The starting design was an antibody Fv set against a helix and neighboring strand of peptidyl-tRNA hydrolase from an unclassified Candidatus Bathyarchaeota archaeon. Its structures and binding effects all came from computer models, with nothing measured.

Target sequence: MCIVLRMDLGMSTGKLIAQAAHAAVGASDLGKKENHKAWRNWRDKGAKKVSLEAESLKELKELQSKAVDLDIVNIIIQDAGHTEVPTGTITALGLGPDKSDLLDKVTGSLPLI

Starting design: VH: EVQLQQSGAELVKPGASVKLSCTASGFSVADDATHWVKQRPEQGLEWIGRIDLKDDTLKYDPKFQGKATITADTSSNSAYLQLSSLTSEDTAVYYCSRDWGAIKAAYWGQGTLVTVSA VL: DIQMTQSPSSLSASLGGKVTITCKASQDVTLLLAWYQHKPGKGPRLLIHYVDELNPGIPSRFSGSGSGRDYSFSISNLEPEDIATYYCLQHLKGYTFGGGTKLEIK

Computed backbone of the complex, before any changes:
């Protein structure tokens, strides 16, 4: 599972962690429903998550499009609206769970957090 | 200028097959995905499938499995839709469409009318 | 399969007016929704992608909004050239068009 966070929004560490948690839960729930075999394998092997950086909304949308084209489970996280970012702001993208080599086709060039 | 030129209208008999073409200009058929879309008379648009040579993927809507075959040829810069075992249900206009990166079905051909008549 | 329910199936409006068309998905389509204009004898034309992003060359009187399962498309300051059929498209899982909305201007 890869979690891509928008680093251009100036979110605090606590906000970043909350958005990453939303992405992890959402991607796991979708993976369980739509890619159960990969999800089961991921759960049995410790549910590994990798956190990555995106510099813009445009980059995050491009990553989502690549994931869709490769049949990778994906979820967009929109914030409910607090003083840090406007309501409905796209803050994170959850990818997978899936095979590492498939996820690398989408995220392999992104910096780790 | 990005353009998709589709082959001319077809009049075919039930049980036959037909192969439609969609020729790209201003870009390569290998650079992004090509879609095929069906529109029956006075009906809405139905997605048939897509081919993407860049990631070597080919996808069909389940309703068109066994009916439609999508191919592409970089030497002619064209995508193709073959329809088999034609029936009156296959009488429609068929469109090709092309992605532009993350923007799906961004460019469209003019459509090809296929008429299946005894 | 994701079902797309587009409403209304037809509508009639006056020049200079405003219309709104809706699409409801059977599941969350995660903002992967586009709007197309289709005129007889021509291929469809992309108006809006990713819910609210205008395609280059499309007038700002076209707009979109929505999230989750519920999406809307509006045309303000209606012009005679807007007579067409309009379709939404989801592209999260496969590609599903809405049933279409025929717009007439009286």
């Amino acid at each position: 599972m890869c979690i891509v966070l928008r680093m251009d929004l100036g979110m605090s560490t606590g906000k970043l962690i909350a958005q990453a948690a939303h992405a992890a839960v959402g991607a796991s729930d979708l993976g369980k429903k739509e890619n159960h075999k990969a999800w089961r394998n991921w759960r049995d092997k410790g549910a590994k998550k990798v956190s990555l950086e995106a510099e813009s909304l445009k980059e995050l949308k491009e990553l989502q499009s690549k994931a869709v084209d490769l049949d990778i489970v994906n979820i967009i996280i929109q914030d409910a609206g607090h003083t840090e970012v406007p309501t409905g702001t796209i803050t994170a993208l959850g990818l997978g769970p899936d095979k590492s080599d498939l996820l690398d086709k989408v995220t392999g060039s992104l910096p780790l957090i | 200028e990005v353009q998709l030129q589709q082959s001319g209208a077809e009049l075919v008999k039930p049980g036959a097959s037909v192969k439609l073409s969609c020729t790209a200009s201003g870009f390569s058929v290998a650079d992004d995905a090509t879609h095929w879309v069906k529109q029956r008379p006075e009906q809405g648009l139905e997605w048939i499938g897509r081919i993407d040579l860049k990631d070597d993927t080919l996808k069909y809507d389940p309703k068109f499995q066994g009916k439609a075959t999508i191919t592409a040829d970089t030497s002619s810069n064209s995508a193709y839709l073959q329809l088999s075992s034609l029936t009156s249900e296959d009488t429609a206009v068929y469109y090709c469409s092309r992605d532009w990166g993350a923007i799906k079905a961004a460019y469209w051909g003019q459509g090809t009318l296929v008429t299946v008549s005894a | 399969d994701i079902q797309m329910t587009q409403s209304p199936s037809s509508l009639s409006a006056s020049l200079g007016g405003k219309v709104t068309i809706t699409c409801k998905a059977s599941q969350d389509v995660t903002l992967l929704l586009a709007w197309y204009q289709h005129k007889p004898g021509k291929g469809p034309r992309l108006l809006i992608h990713y819910v609210d992003e205008l395609n280059p060359g499309i007038p700002s009187r076209f707009s979109g909004s929505g999230s989750g399962r519920d999406y809307s498309f509006s045309i303000s300051n209606l012009e005679p050239e807007d007579i067409a059929t309009y379709y939404c498209l989801q592209h999260l899982k496969g590609y599903t068009f809405g049933g279409g909305t025929k717009l007439e201007i009286k």

Numbering runs sequentially along each chain. Antibody residues are marked heavy or light, and all others belong to the target.

Heavy Arg50, Lys59 and Lys104 formed salt bridges with an acidic patch, Asp69 and Asp71. Light Thr30, Leu32 and Tyr50 gathered around Gln64 on the helix, light Glu53 paired with Lys61, and light Leu31 reached Gln78 and Ile90.

## Round 1: Neighboring leucines

Light L31R+L32Y replaced the CDR-L1 leucines resting against Gln78, Ile90 and Gln64. Predicted affinity fell sharply, and the starting design remained the working design. No reliable pose emerged, perhaps because the larger side chains crowded this surface.

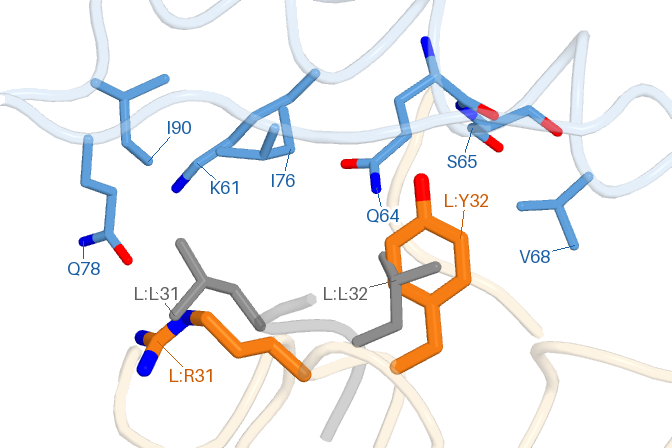
Light L31R+L32Y near Gln64, Gln78 and Ile90, with old side chains gray, new ones orange and target residues blue. In every panel, a dashed line is a polar contact in that particular model; the discussion ignores those that don't recur across predictions.

## Round 2: Paired tyrosines

Heavy K104Y + light L32Y changed the CDR-H3 lysine bonded to Ser65 and Asp69, and the leucine against Gln64. The modelled interface deteriorated badly and could not be placed with confidence. Light Tyr32, shared with round 1, was a suspect, though never tested alone.

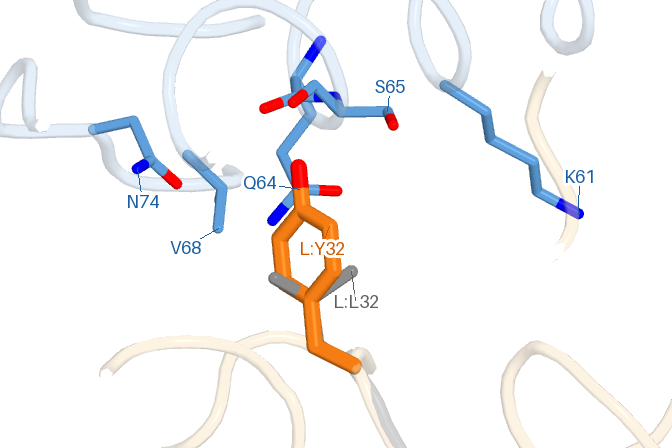
Light L32Y near Gln64 and Val68, overlaid on the earlier pose.

## Round 3: Glancing contacts

Heavy G101V + light Q27A altered residues that only brushed Ser65 and Glu34, respectively. The pair was computed to be strongly unfavorable, leaving no dependable pose. Such faint contacts explained little, although CDR-H3 may have needed glycine's flexibility.

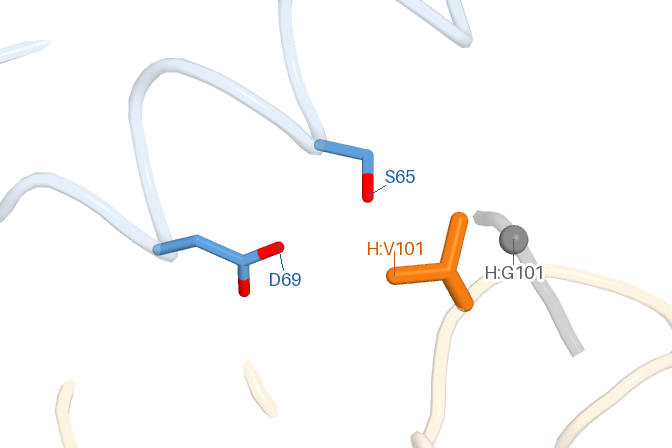
Heavy G101V near Ser65 and Asp69, overlaid on the earlier pose.

## Round 4: Threonine in CDR-H3

Heavy K104T removed the lysine's hydrogen bond to Ser65 and salt bridge to Asp69. Predicted affinity held about level, and lysine stayed. Threonine made no lasting target contact, suggesting those bonds were dispensable.

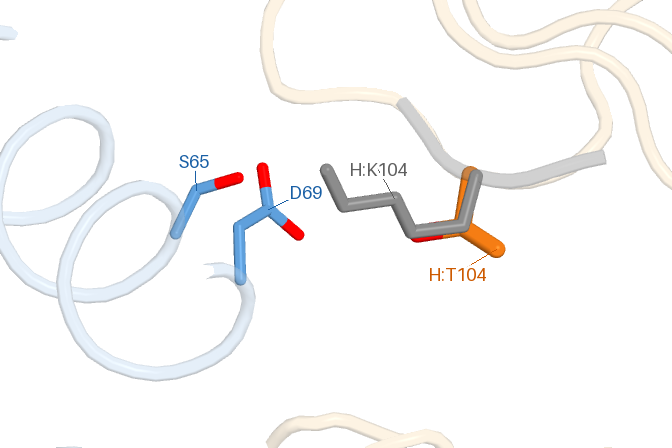
Heavy K104T beside Ser65 and Asp69.

## Round 5: Asparagine in CDR-H3

Heavy K104N took away the same bonds to Ser65 and Asp69. This time predicted affinity was far lower, and the pose became uncertain. Since threonine was tolerated, lost charge alone could not explain it. Asparagine may have shaped the loop differently.

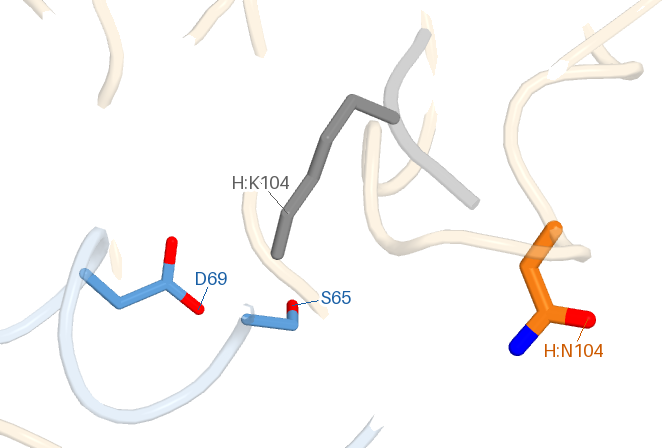
Heavy K104N beside Ser65 and Asp69, overlaid on the earlier pose.

## Round 6: Arginine in CDR-L3

Light L92R replaced a leucine that grazed Val68 and Asn74. The modelled interface improved, making this the working design. Arginine reached Glu34 on another helix and formed a salt bridge, plausibly a better use of a position where leucine had buried little.

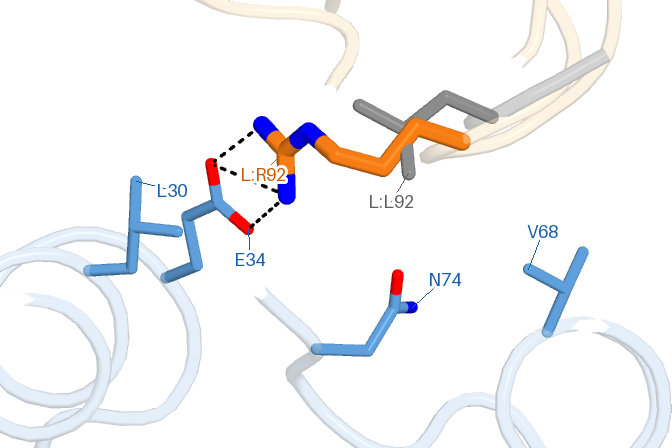
Light L92R among Leu30, Glu34, Val68 and Asn74.

## Round 7: Asparagine in CDR-L3

Light R92N gave up that bridge to Glu34. Predicted affinity scarcely moved, and arginine was retained. Asparagine merely skimmed Val68 and Asn74, so the earlier gain may have owed as much to polarity as to the bridge.

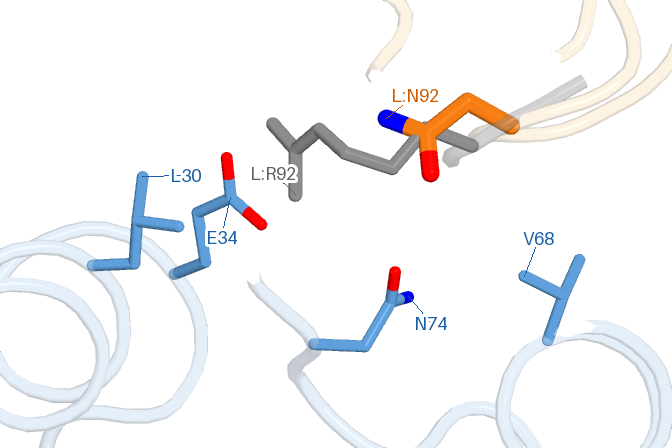
Light R92N near Glu34, Val68 and Asn74.

## Round 8: Leucine and methionine

Heavy A102L + light T30M changed an alanine just reaching Ser65 and a threonine that touched Ile75 and hydrogen-bonded to Gln64. Predicted affinity rose greatly, and both were carried forward.

Heavy Leu102 packed against Lys61 and Glu62. Light Met30 lost the side-chain bond to Gln64 but kept the backbone bond and the Ile75 contact. Better nonpolar packing probably helped, though neither substitution was isolated.

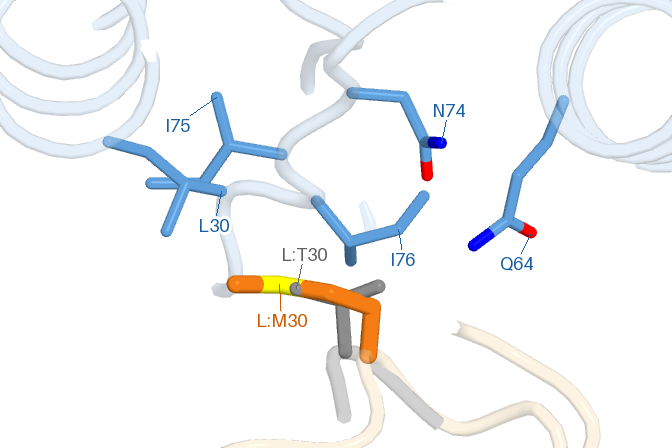
Light T30M beside Gln64, Ile75 and Ile76.

## Round 9: Around Gln64

Light M30I+Y50D replaced the methionine against Ile75 and the CDR-L2 tyrosine against Lys61, both hydrogen-bonded to Gln64. The result was computed to be highly unfavorable, with no trustworthy pose. Aspartate likely could not match the ring's reach, and branched isoleucine may have fitted poorly.

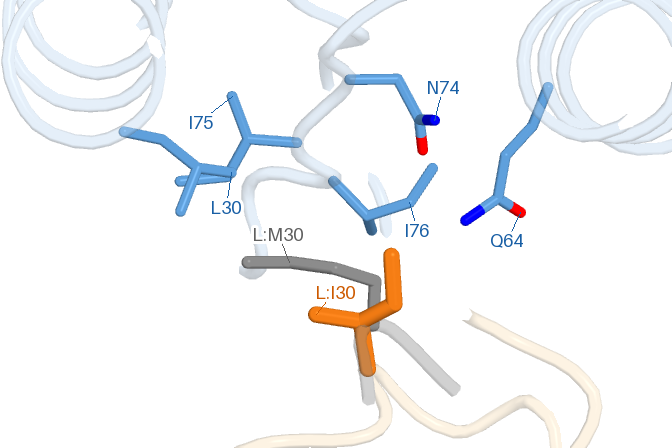
Light M30I beside Gln64 and Ile75.

## Round 10: Phenylalanine in CDR-L3

Light H91F exchanged a histidine in faint contact with Val68. The modelled interface was essentially as good as before, so histidine stayed. Phenylalanine was equally detached. Light Leu32 now packed against Val68 while heavy Asp99 neared the like-charged Asp69, effects that may have cancelled.

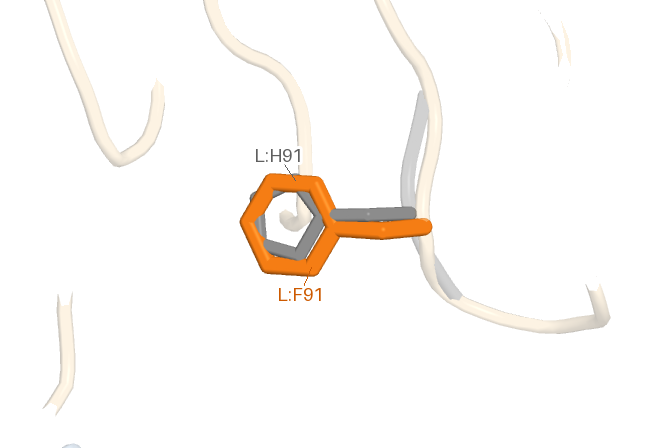
Light H91F, with no target residue close enough to draw.

## Round 11: Tyrosine and threonine

Heavy L102Y + light M30T changed the leucine on Lys61 and Glu62 and the methionine on Ile75. Predicted affinity was lower, and neither was kept. Tyrosine added contact with Lys58, while threonine regained its Gln64 bond but lost Ile75. Packing on the strand may have mattered more than that bond.

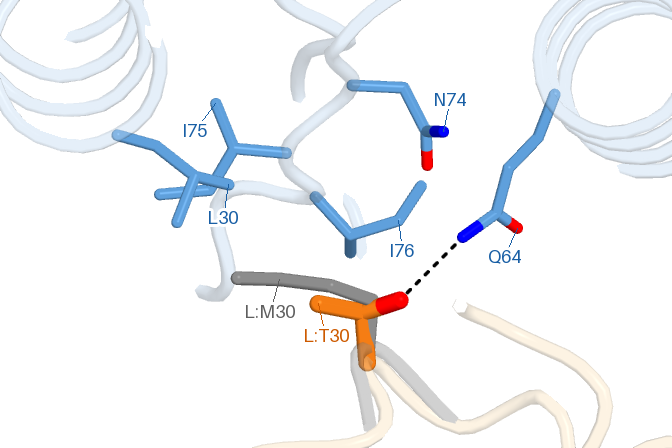
Light M30T near Gln64 and Ile75.

## Round 12: Polar side chains in CDR-L1

Light L31T+L32Q replaced the leucines against Gln78, Ile90 and Gln64. Predicted affinity dropped steeply. Both newcomers hydrogen-bonded to Gln64, but light Thr31 left Gln78 and Ile90 for Lys61. Light Met30 and Tyr50 lost their Gln64 bonds, and light Arg92 its bridge. The new bonds apparently displaced a better arrangement.

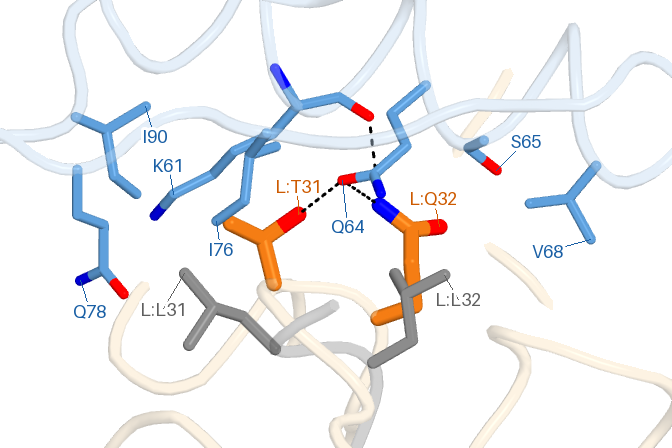
Light L31T+L32Q among Lys61, Gln64, Gln78 and Ile90.

## Round 13: Two lysines

Heavy K59E + light K93L altered the CDR-H2 lysine paired with Asp71 and a CDR-L3 lysine at the fringe of Glu34. The modelled interface deteriorated, so both lysines remained. Glutamate put negative charge beside Asp71, and heavy Arg50 lost its Asp69 bridge. With light Leu93 still peripheral, repulsion seemed the likelier cause.

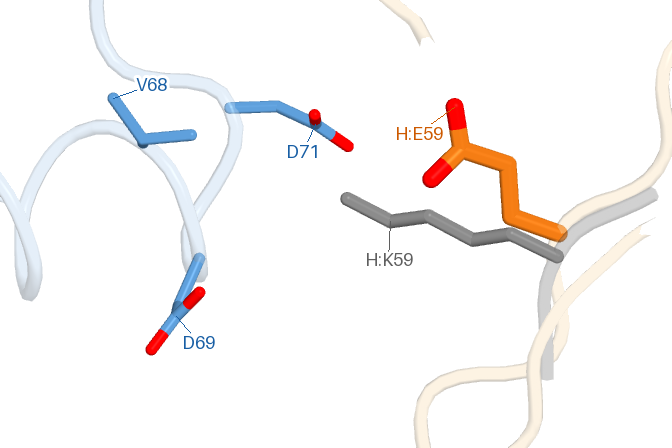
Heavy K59E near Asp69 and Asp71.

## Round 14: Histidine and leucine

Light L31H+Y50L changed the leucine on Gln78 and Ile90 and the tyrosine spanning Lys61 and Gln64. Predicted affinity was much lower. Histidine touched Ile76 and Ile90, leucine held only Lys61, and light Asp52 gained a bridge to Lys61. Bonds from light Met30, light Arg92 and heavy Lys104 disappeared, suggesting the antibody had shifted.

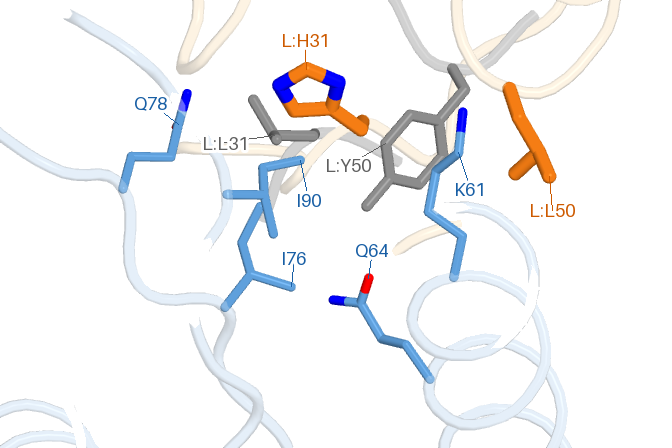
Light L31H+Y50L among Lys61, Gln64, Ile76 and Ile90.

## Round 15: Nonpolar side chains in CDR-L1

Light L31I+L32F revisited the leucines against Gln78, Ile90 and Gln64. The modelled interface deteriorated severely. Isoleucine kept only Ile90, phenylalanine lay against Gln64 and Ile76, and light Met30 and Tyr50 lost their Gln64 bonds. Shape seemed to matter here beyond hydrophobicity.

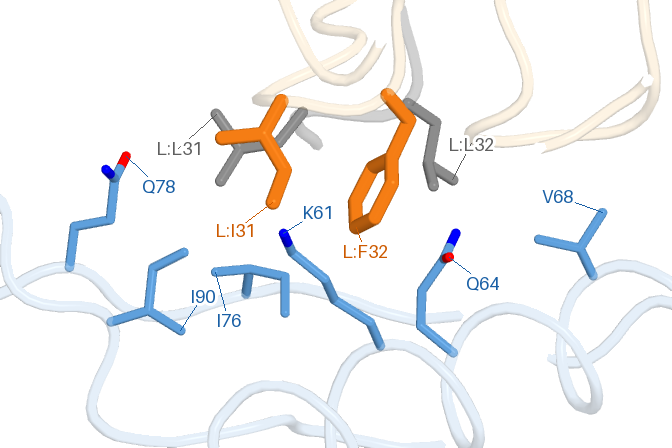
Light L31I+L32F near Gln64, Ile76 and Ile90.

## Round 16: Serine and asparagine

Heavy L102S + light H91N replaced the leucine on Lys61 and Glu62 and the histidine grazing Val68. Predicted affinity rose, and both were adopted. Serine only brushed Ser65, as asparagine did Val68, so the contacts left the gain unexplained. Heavy Leu102's packing appeared dispensable, hinting that light Met30 had driven round 8.

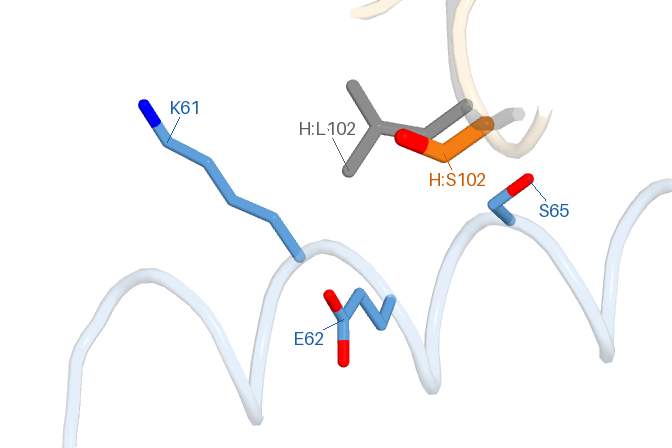
Heavy L102S near Lys61, Glu62 and Ser65.

## What the predictions favored

The last working design was the best overall, with a confidently modelled interface and far higher predicted affinity than the start. It carried heavy A102S and light T30M+H91N+L92R.

Final design: VH: EVQLQQSGAELVKPGASVKLSCTASGFSVADDATHWVKQRPEQGLEWIGRIDLKDDTLKYDPKFQGKATITADTSSNSAYLQLSSLTSEDTAVYYCSRDWGSIKAAYWGQGTLVTVSA VL: DIQMTQSPSSLSASLGGKVTITCKASQDVMLLLAWYQHKPGKGPRLLIHYVDELNPGIPSRFSGSGSGRDYSFSISNLEPEDIATYYCLQNRKGYTFGGGTKLEIK

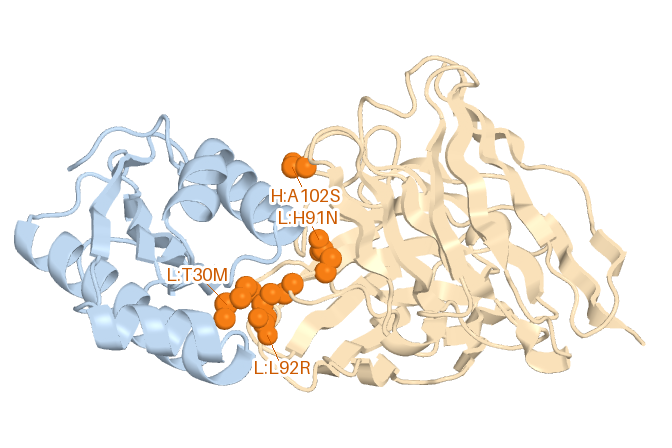
The final complex, target pale blue and binder pale orange, with side chains changed from the start as orange spheres.

The predictions favored a close fit around Gln64: light Met30 bonding through its backbone while packing against Ile75 and Ile76, leucines at light 31 and 32, and light Tyr50 spanning Lys61 and Gln64. Every variant changing those leucines or that tyrosine fared far worse, though each carried two substitutions.

Charge was best kept complementary, with heavy Arg50 and Lys59 facing Asp69 and Asp71, and light Glu53 facing Lys61. Light 92 suited polar arginine or asparagine, heavy 104 accepted lysine or threonine, and small polar residues worked together at heavy 102 and light 91.

The changes to avoid were negative charge beside Asp71, asparagine at heavy 104, possibly bulk at heavy 101, and new contacts bought at the expense of the backbone and tyrosine bonds to Gln64.